User: The target is ATP synthase subunit delta from Ehrlichia ruminantium: MTQYRGGYVTSCYAQALFNASVSKLNDICKGIKFIFNLSENGNNQFLSFLANPTANLKDKISVIELITNHIDTTLSRFILVVVTNNRGNMLLQIFNTFLEYVRKHNKEVSISVTSCSKLTTQEKQGICNALLEKYGKVVSITNTVDPSILGGFIIRVGFDIIDVSLNSYLQSLQELSKIAVRSMVNSKV
The starting design is a 66-residue minibinder: SIHLSPTKRSQLRILFIVANLLDGKGPVSEEEFERYMANEKNVEIALKFLKEGRPEGLFEAMDAAN

A model of the two together, with the target as the first chain:
């Protein structure tokens, strides 16, 4: 199926860009962000033009040249290769796959923290340090204040929830109490 | 009026988007783009910038010509 082969081809291009740019991943990411800003501000006209099969290669090259001085040379050459191979329609997928490889390489995560009061800088740093070994470097924290949490934190990282709130602790004590009562009742016969 | 193929018009639209982003301005609407392109001096200047592949100074050049 064409879509299945497209997934393999996308990964090959993303890996090639990653391998060619390991020493300067940040510069490549900045260039990709610049291209995403063009798409956001122009109804995706830049990438759609490079994907358009009716536009000839010469016209696509002249559009790529408009951004060449504003992104890293490795990225501009890469875009030219992809477009020259008639794969401009895959650039968005390739860039997203590349960014995923960069995040895995950097072990970077974004987290959401719910707390009873606004997190201090020291509390933010402590949470980041605690997550570093298992989850990686925290690059973004969204703090939501919920006074109904009696104390502690509820941390969301990916699909994991780390609940160290006082509410969770009290609920755990409540469940243990129920189990003890049931054990006493059941042991009488 | 100047003859612009659909492809050339698309390239000029992208030139405007890049130039506007570099100037730190918000998006150029389709209506604003059409107003610029209604002036033949602006079309000639934009085609020159497109041919040179350099978006820098596009709006300054068009302002200076008018």
């Amino acid at each position: 199926m064409t879509q299945y082969r497209g997934g393999y081809v996308t990964s090959c291009y993303a890996q090639a860009l990653f391998n060619a740019s390991v020493s300067k991943l940040n510069d490549i990411c900045k260039g990709i962000k610049f291209i995403f800003n063009l798409s956001e501000n122009g109804n995706n006209q830049f990438l759609s033009f490079l994907a358009n099969p009716t536009a000839n290669l010469k016209d696509k090259i002249s559009v790529i040249e408009l951004i060449t001085n504003h992104i890293d040379t490795t990225l501009s050459r890469f875009i030219l290769v992809v477009v020259t191979n008639n794969r401009g329609n895959m650039l968005l997928q390739i860039f997203n796959t590349f960014l995923e490889y960069v995040r895995k390489h950097n072990k970077e995560v974004s987290i959401s923290v719910t707390s009873c009061s606004k997190l201090t800088t020291q509390e933010k740093q402590g949470i980041c340090n605690a997550l570093l070994e298992k989850y990686g470097k925290v690059v973004s924290i969204t703090n939501t204040v919920d006074p109904s949490i009696l104390g502690g934190f509820i941390i969301r990282v990916g699909f994991d929830i780390i609940d160290v709130s006082l509410n969770s602790y009290l609920q755990s004590l409540q469940e243990l109490s129920k189990i003890a009562v049931r054990s006493m009742v059941n042991s009488k016969v | 009026s100047i003859h612009l193929s659909p492809t050339k018009r698309s390239q000029l639209r992208i030139l405007f988007i890049v130039a506007n982003l570099l100037d730190g301005k918000g998006p150029v609407s389709e209506e604003e783009f059409e107003r610029y392109m209604a002036n033949e001096k602006n079309v000639e200047i934009a085609l020159k910038f497109l041919k040179e592949g350099r978006p820098e100074g596009l709006f300054e050049a068009m302002d200076a010509a008018n």
Where do they meet?

Advisor: The binder's first helix lies along a mostly helical patch of the target, with hydrophobic Phe34, Leu38, Phe46, Phe49, Val63, Leu66 and Ile67 among polar residues such as Asn41, Asp59, Ser62 and His70. The binder's loops and third helix add further contacts. Every structure here is computed, and every outcome reflects a predicted interface score rather than a measured affinity.

User: What does p.Ser10Gln do to the binder?

Advisor: Predicted affinity stays about level. Serine and glutamine both rest against the target's Phe49, while the binder's neighboring Gln11 loses its hydrogen bonds to the target's Ser62 and Asp59 backbone. The longer side chain brings no evident benefit, so the starting design remains the best design so far.

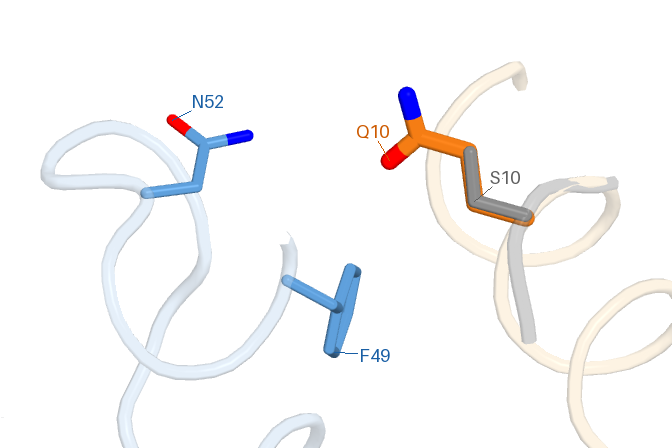
The p.Ser10Gln site with the old side chain in gray, the new one in orange, and target residues Phe49 and Asn52 in blue. Here and below, any dashes link polar atoms that lie close in one sampled model; only those that persist from model to model count as bonds in the text.

User: How about p.Leu22Arg, in the same helix?

Advisor: Predicted affinity falls sharply. Leucine sits against the target's Phe34 and His70, whereas the arginine design cannot be placed reliably. A long, charged side chain is probably a poor substitute for a compact hydrophobic one between these rings.

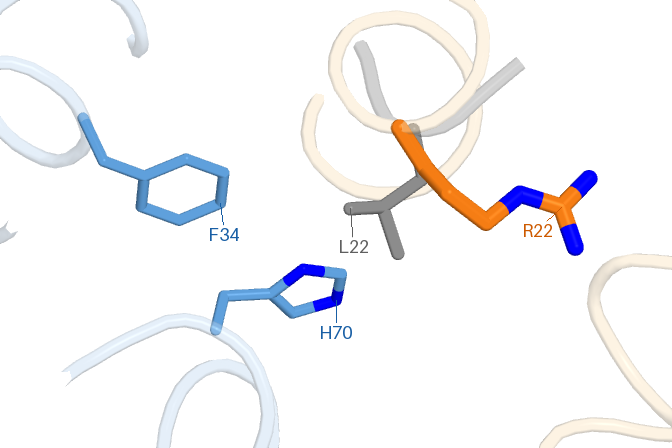
A close view of p.Leu22Arg with target residues Phe34 and His70.

User: What happens with p.Pro55Tyr, in a binder loop?

Advisor: This design is far inferior by the score. Proline touches the target's Leu66; tyrosine instead leans on the target's His70 and hydrogen-bonds to it. The binder's Glu56 loses its own hold on that histidine, and its Ile17 leaves the target's Gly42, although its Thr7 gains contact with the target's Ala55. The new interactions apparently cannot replace proline's fit and its restraint on the loop.

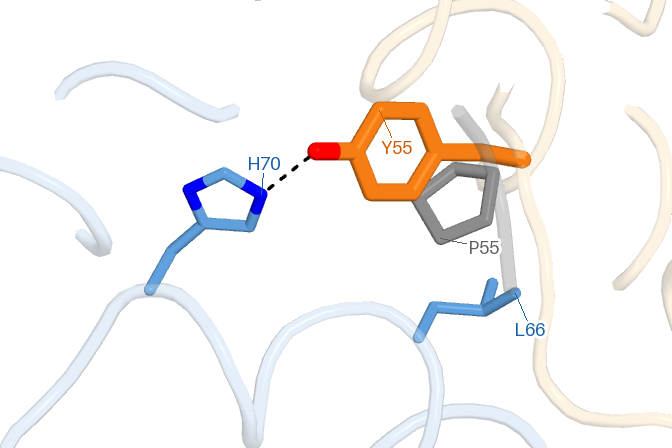
The p.Pro55Tyr mutation beside the target's Leu66 and His70.

User: And p.Pro55Ala?

Advisor: Predicted affinity drops steeply, and no dependable binding arrangement emerges to compare with proline's contact at the target's Leu66. Since a small replacement also suffers, bulk alone is unlikely to be the trouble. Proline's ring limits backbone rotation, which may keep this loop in shape.

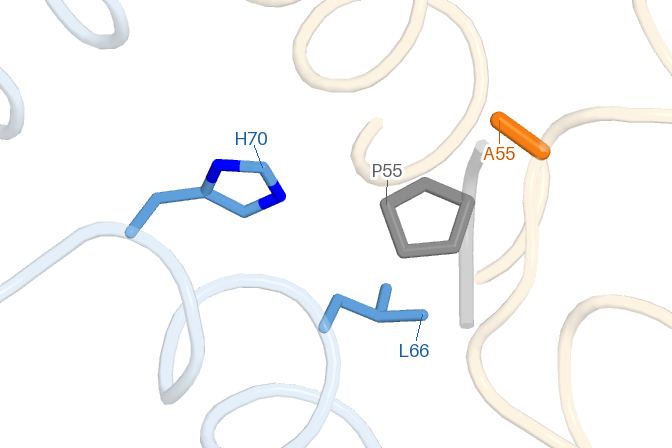
The p.Pro55Ala variant overlaid on the earlier design's pose, with target Leu66 and His70.

User: How does p.Leu22Asn compare?

Advisor: It is inferior by the score. Asparagine hydrogen-bonds to the target's His70 but gives up leucine's nonpolar contact with that residue and the target's Phe34. The binder's Ile17 and Val18 lose contact with the target's Gly42 and Ile67, respectively, and its Gln11 loses the bond to the target's Asp59 backbone.

The target's Glu40 gains a salt bridge with the binder's Arg13 and a hydrogen bond with the binder's Glu30 backbone, though the glutamates' like charges now lie close together. Overall, the polar gains seem not to repay the lost packing.

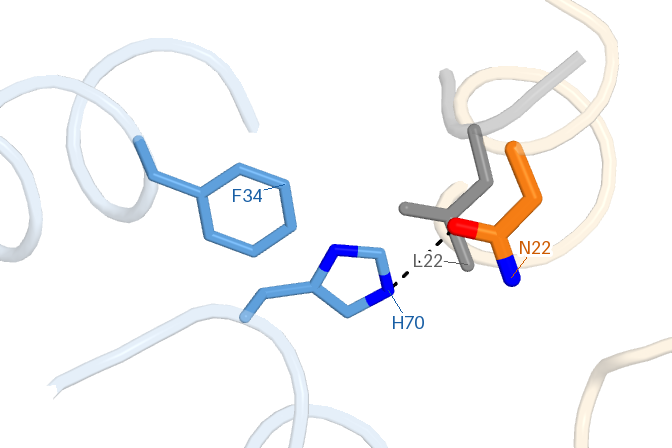
The p.Leu22Asn site, shown with the target's Phe34 and His70.

User: What comes of p.Leu15Ala, in the first helix?

Advisor: There is a large fall in predicted affinity. Alanine still touches the target's Leu66, as leucine does, so the contact partners alone do not explain it. A methyl group presumably covers much less of that hydrophobic side chain.

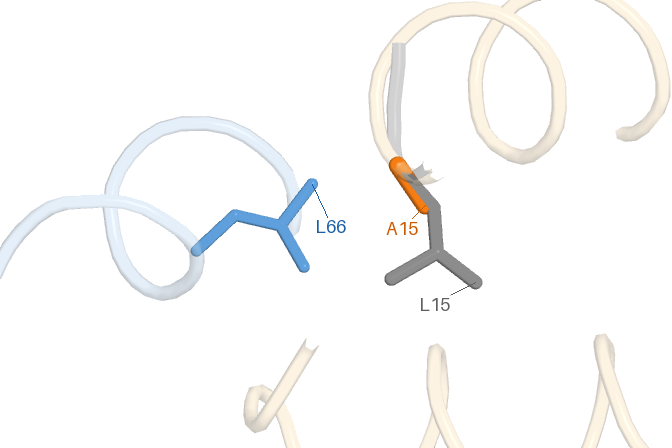
The p.Leu15Ala mutation next to target residue Leu66.

User: What about the loop mutation p.Gly53His?

Advisor: By the score it is greatly inferior. Glycine only grazes the target's Glu65 and Leu66, yet with histidine the modelled placement becomes unreliable. There may be no room for a ring here, or the loop may need backbone angles that glycine adopts most easily.

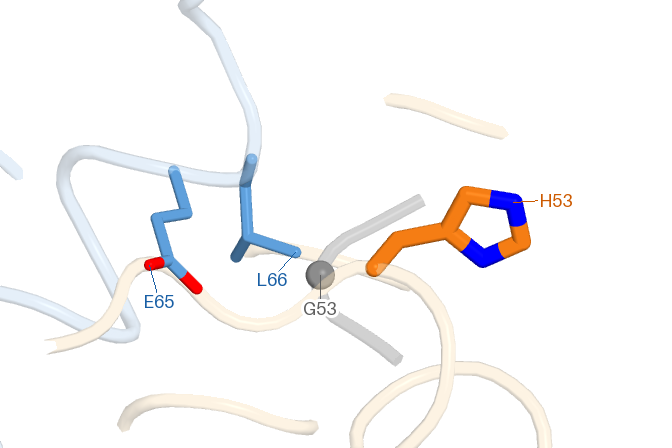
The p.Gly53His variant superimposed on the earlier design's pose, near target Glu65 and Leu66.

User: How does p.Leu22Phe fare?

Advisor: Predicted affinity falls a long way. Phenylalanine keeps leucine's contact with the target's His70 but loses the target's Phe34. The binder's Leu21 also comes away from the target's Asn37 and Leu38, and its Ile17 from the target's Gly42. Hydrophobicity is apparently not enough: this position seems to need leucine's shape too.

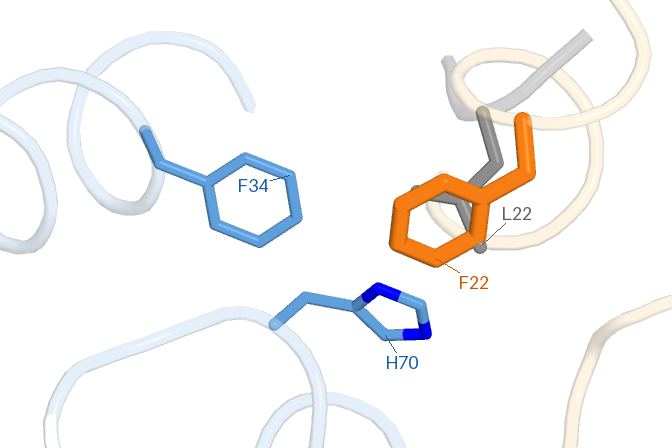
A close-up of p.Leu22Phe with the target's Phe34 and His70.

User: What is the result of p.Pro55Leu?

Advisor: The design is much inferior by the score, and its position on the target is uncertain. Leucine could in principle match proline's nonpolar contact with the target's Leu66, so the result again suggests that the ring's shape or rigidity matters.

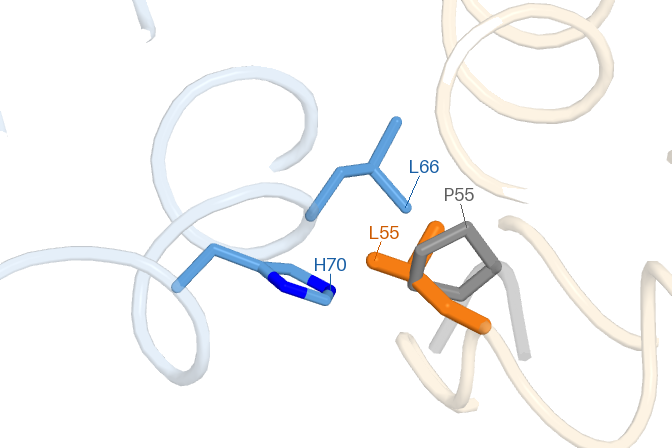
The p.Pro55Leu site alongside target residues Leu66 and His70.

User: And p.Val18Lys, in the first helix?

Advisor: Predicted affinity plunges. Valine nestles against the target's Leu38 and Ile67, while the lysine design has no trustworthy docked structure. Burying a charge among such hydrophobic residues is costly, which is the likely cause.

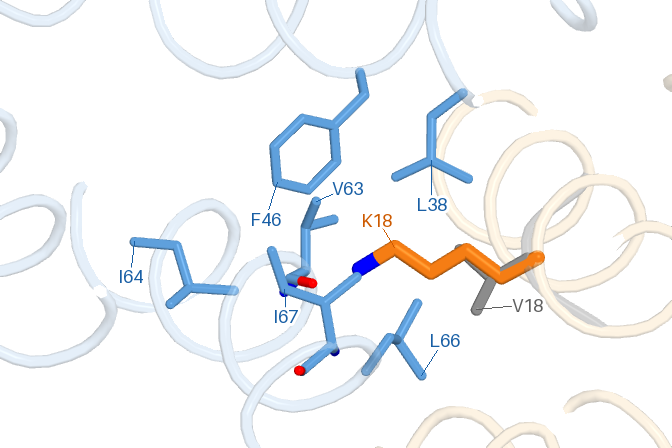
The p.Val18Lys variant laid over the earlier design's pose, with target Leu38, Phe46, Val63, Leu66 and Ile67.

User: What does p.Pro55Gln give?

Advisor: It gives a steep fall in predicted affinity, with no reliable placement. Flexible, polar glutamine offers neither proline's backbone restraint nor its compact surface for the target's Leu66. Aromatic, small, aliphatic and polar replacements all fare badly, pointing to a need for proline itself.

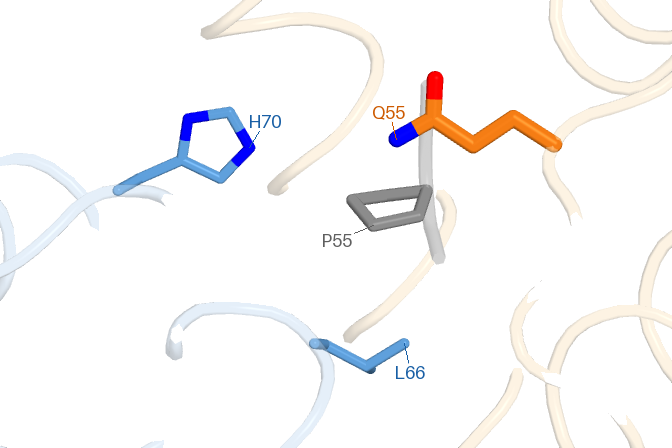
The p.Pro55Gln variant set on the earlier design's pose, beside target Leu66 and His70.

User: How about p.Leu21Gln, in the first helix?

Advisor: Predicted affinity rises. Glutamine keeps leucine's contacts with the target's Phe34, Asn37 and Leu38 and adds hydrogen bonds to the backbone of Phe34 and Leu38. The binder's Gln11 loses its bond to the target's Ser62. The gain probably comes from an amide finding polar partners without sacrificing packing. This becomes the best design so far, and p.Leu21Gln is carried forward.

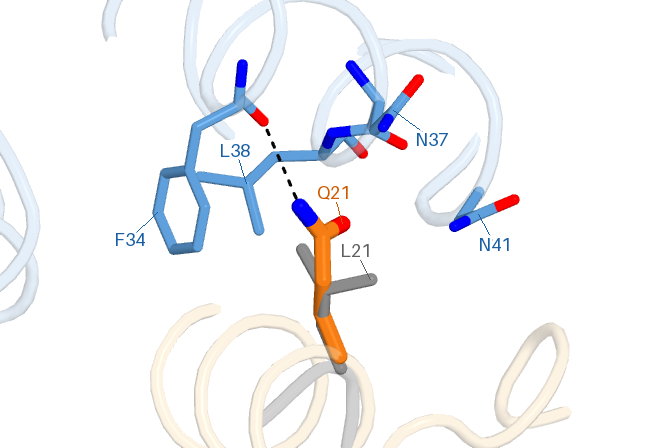
The p.Leu21Gln mutation among the target's Phe34, Asn37, Leu38 and Asn41.

User: What does the loop mutation p.Val28Phe do on that background?

Advisor: The result is superior by the score. Valine only brushes the target's Asn41, whereas phenylalanine forms a backbone-to-backbone hydrogen bond with it. The binder's Pro27 eases away from that asparagine, and its Gln11 regains the bond to the target's Ser62. Because the bond to Asn41 involves the main chain, the ring may help indirectly by repositioning the loop. The best design so far now carries p.Leu21Gln and p.Val28Phe.

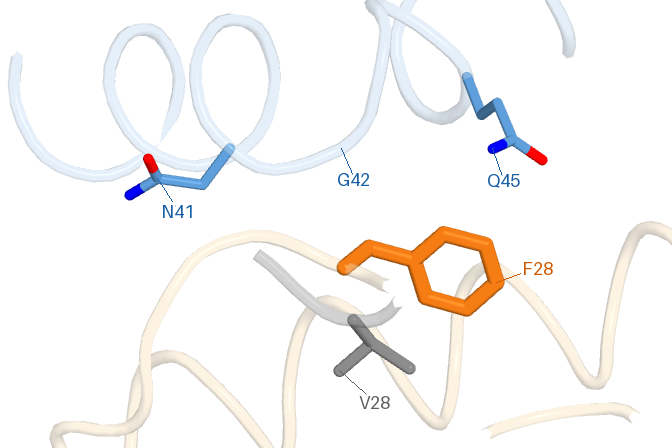
A close view of p.Val28Phe with target residues Asn41, Gly42 and Gln45.

User: What happens if p.Leu22Glu is added?

Advisor: Predicted affinity falls heavily. Glutamate touches and hydrogen-bonds to the target's His70 but lacks leucine's contact with the target's Phe34. The binder's Gln21 loses its bonds to the target backbone, and its Ile17 leaves the target's Gly42. New links from the binder's Arg13 and Glu30 backbone to the target's Glu40 do not appear to compensate. As with asparagine, a bond to the histidine seems a poor exchange for leucine's fit.

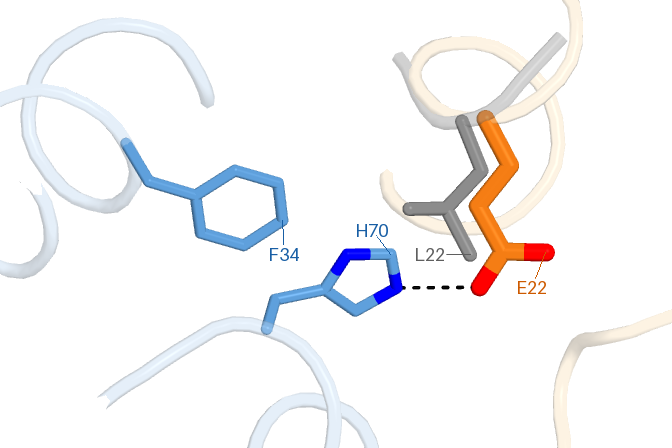
The p.Leu22Glu site with the target's Phe34 and His70.

User: And p.Ile17Ser, in the first helix?

Advisor: It is far inferior by the score. In the best design so far, isoleucine lies across the target's Leu38, Gly42 and Gln45; with serine, the complex cannot be modelled with confidence. A small polar side chain probably leaves that surface poorly covered.

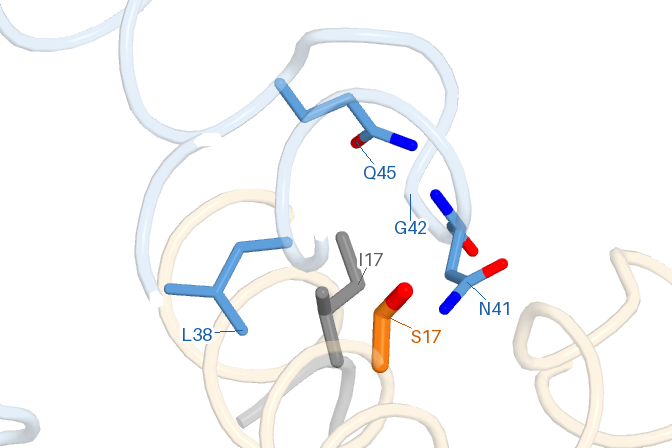
The p.Ile17Ser variant overlaid on the earlier design's pose, with target Leu38, Asn41, Gly42 and Gln45.

User: What is the effect of the loop mutation p.Glu56Arg?

Advisor: Predicted affinity is essentially unchanged. Glutamate rests on the target's His70 and hydrogen-bonds to it, while arginine makes only glancing contact. That bond therefore seems dispensable, even when the charge is reversed. The mutation is not carried forward.

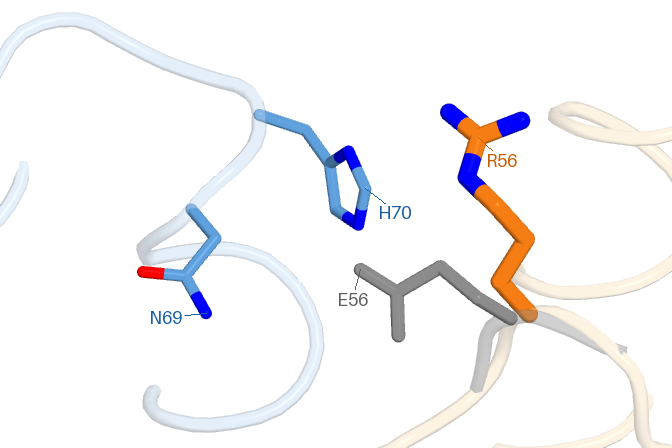
The p.Glu56Arg mutation near target residues Asn69 and His70.

User: How does p.Pro27Thr, also in a loop, turn out?

Advisor: It is about equal by the score. Proline now only skims the target's Asn41, and threonine lightly touches both that residue and the target's Glu40. The binder's Arg13 gains contact with the target's Gln45. Unlike the binder's Pro55, this proline appears replaceable, but the best design so far stays as it is.

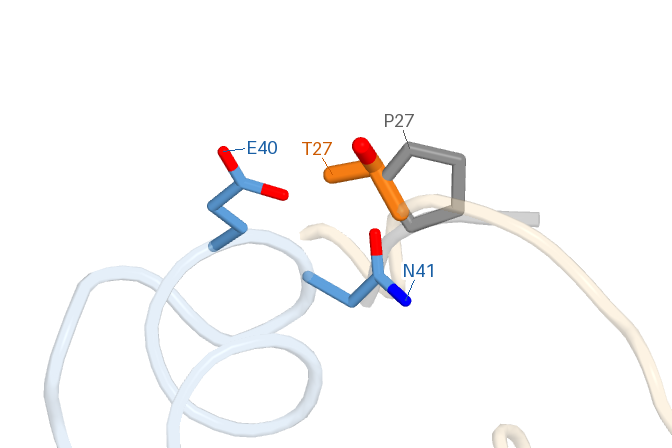
A close-up of p.Pro27Thr with the target's Glu40 and Asn41.

User: What about p.Gln11Glu, in the first helix?

Advisor: Predicted affinity falls markedly. Glutamine fits against the target's Phe49, Asp59 and Val63 and hydrogen-bonds to its Ser62, but the glutamate design yields no credible placement. The side chains are similar in size, so the likely problem is a negative charge, partly buried and close to the target's Asp59.

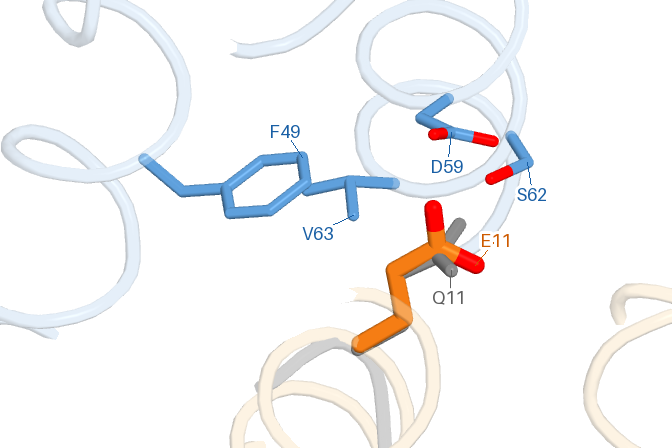
The p.Gln11Glu variant superimposed on the earlier design's pose, with target Phe49, Asp59, Ser62 and Val63.

User: Which design is best overall?

Advisor: The one combining p.Leu21Gln and p.Val28Phe is far superior to the start by the score, and its interface is predicted with confidence.
Its sequence is: SIHLSPTKRSQLRILFIVANQLDGKGPFSEEEFERYMANEKNVEIALKFLKEGRPEGLFEAMDAAN

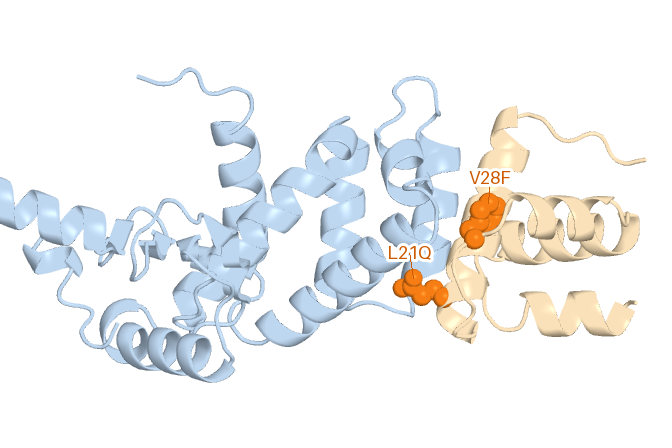
The whole final complex, with the target in pale blue, the binder in pale orange, and side chains that differ from the start as orange spheres.

User: What does this target want from a binder?

Advisor: The predictions favor a helix with well-fitted hydrophobic side chains: binder Leu15 against target Leu66, Ile17 across target Leu38, Gly42 and Gln45, Val18 against target Leu38 and Ile67, and Leu22 against target Phe34 and His70. The binder's Ile14, Thr7 and Leu50 also contribute contacts, though their importance is untested.

Neutral amides are favored at binder positions 11 and 21, where they combine packing with hydrogen bonds. In the binder's loops, the predictions favor Gly53, Pro55 and Phe28, whose backbone meets the target's Asn41. Binder positions 10, 27 and 56 each tolerate the one replacement tried.

What they disfavor in the binder is shrinking the side chains at 15 or 17, adding charge at 11, 18 or 22, putting an aromatic ring at 22 or 53, replacing Pro55, and trading snug hydrophobic contact for a hydrogen bond to the target's His70.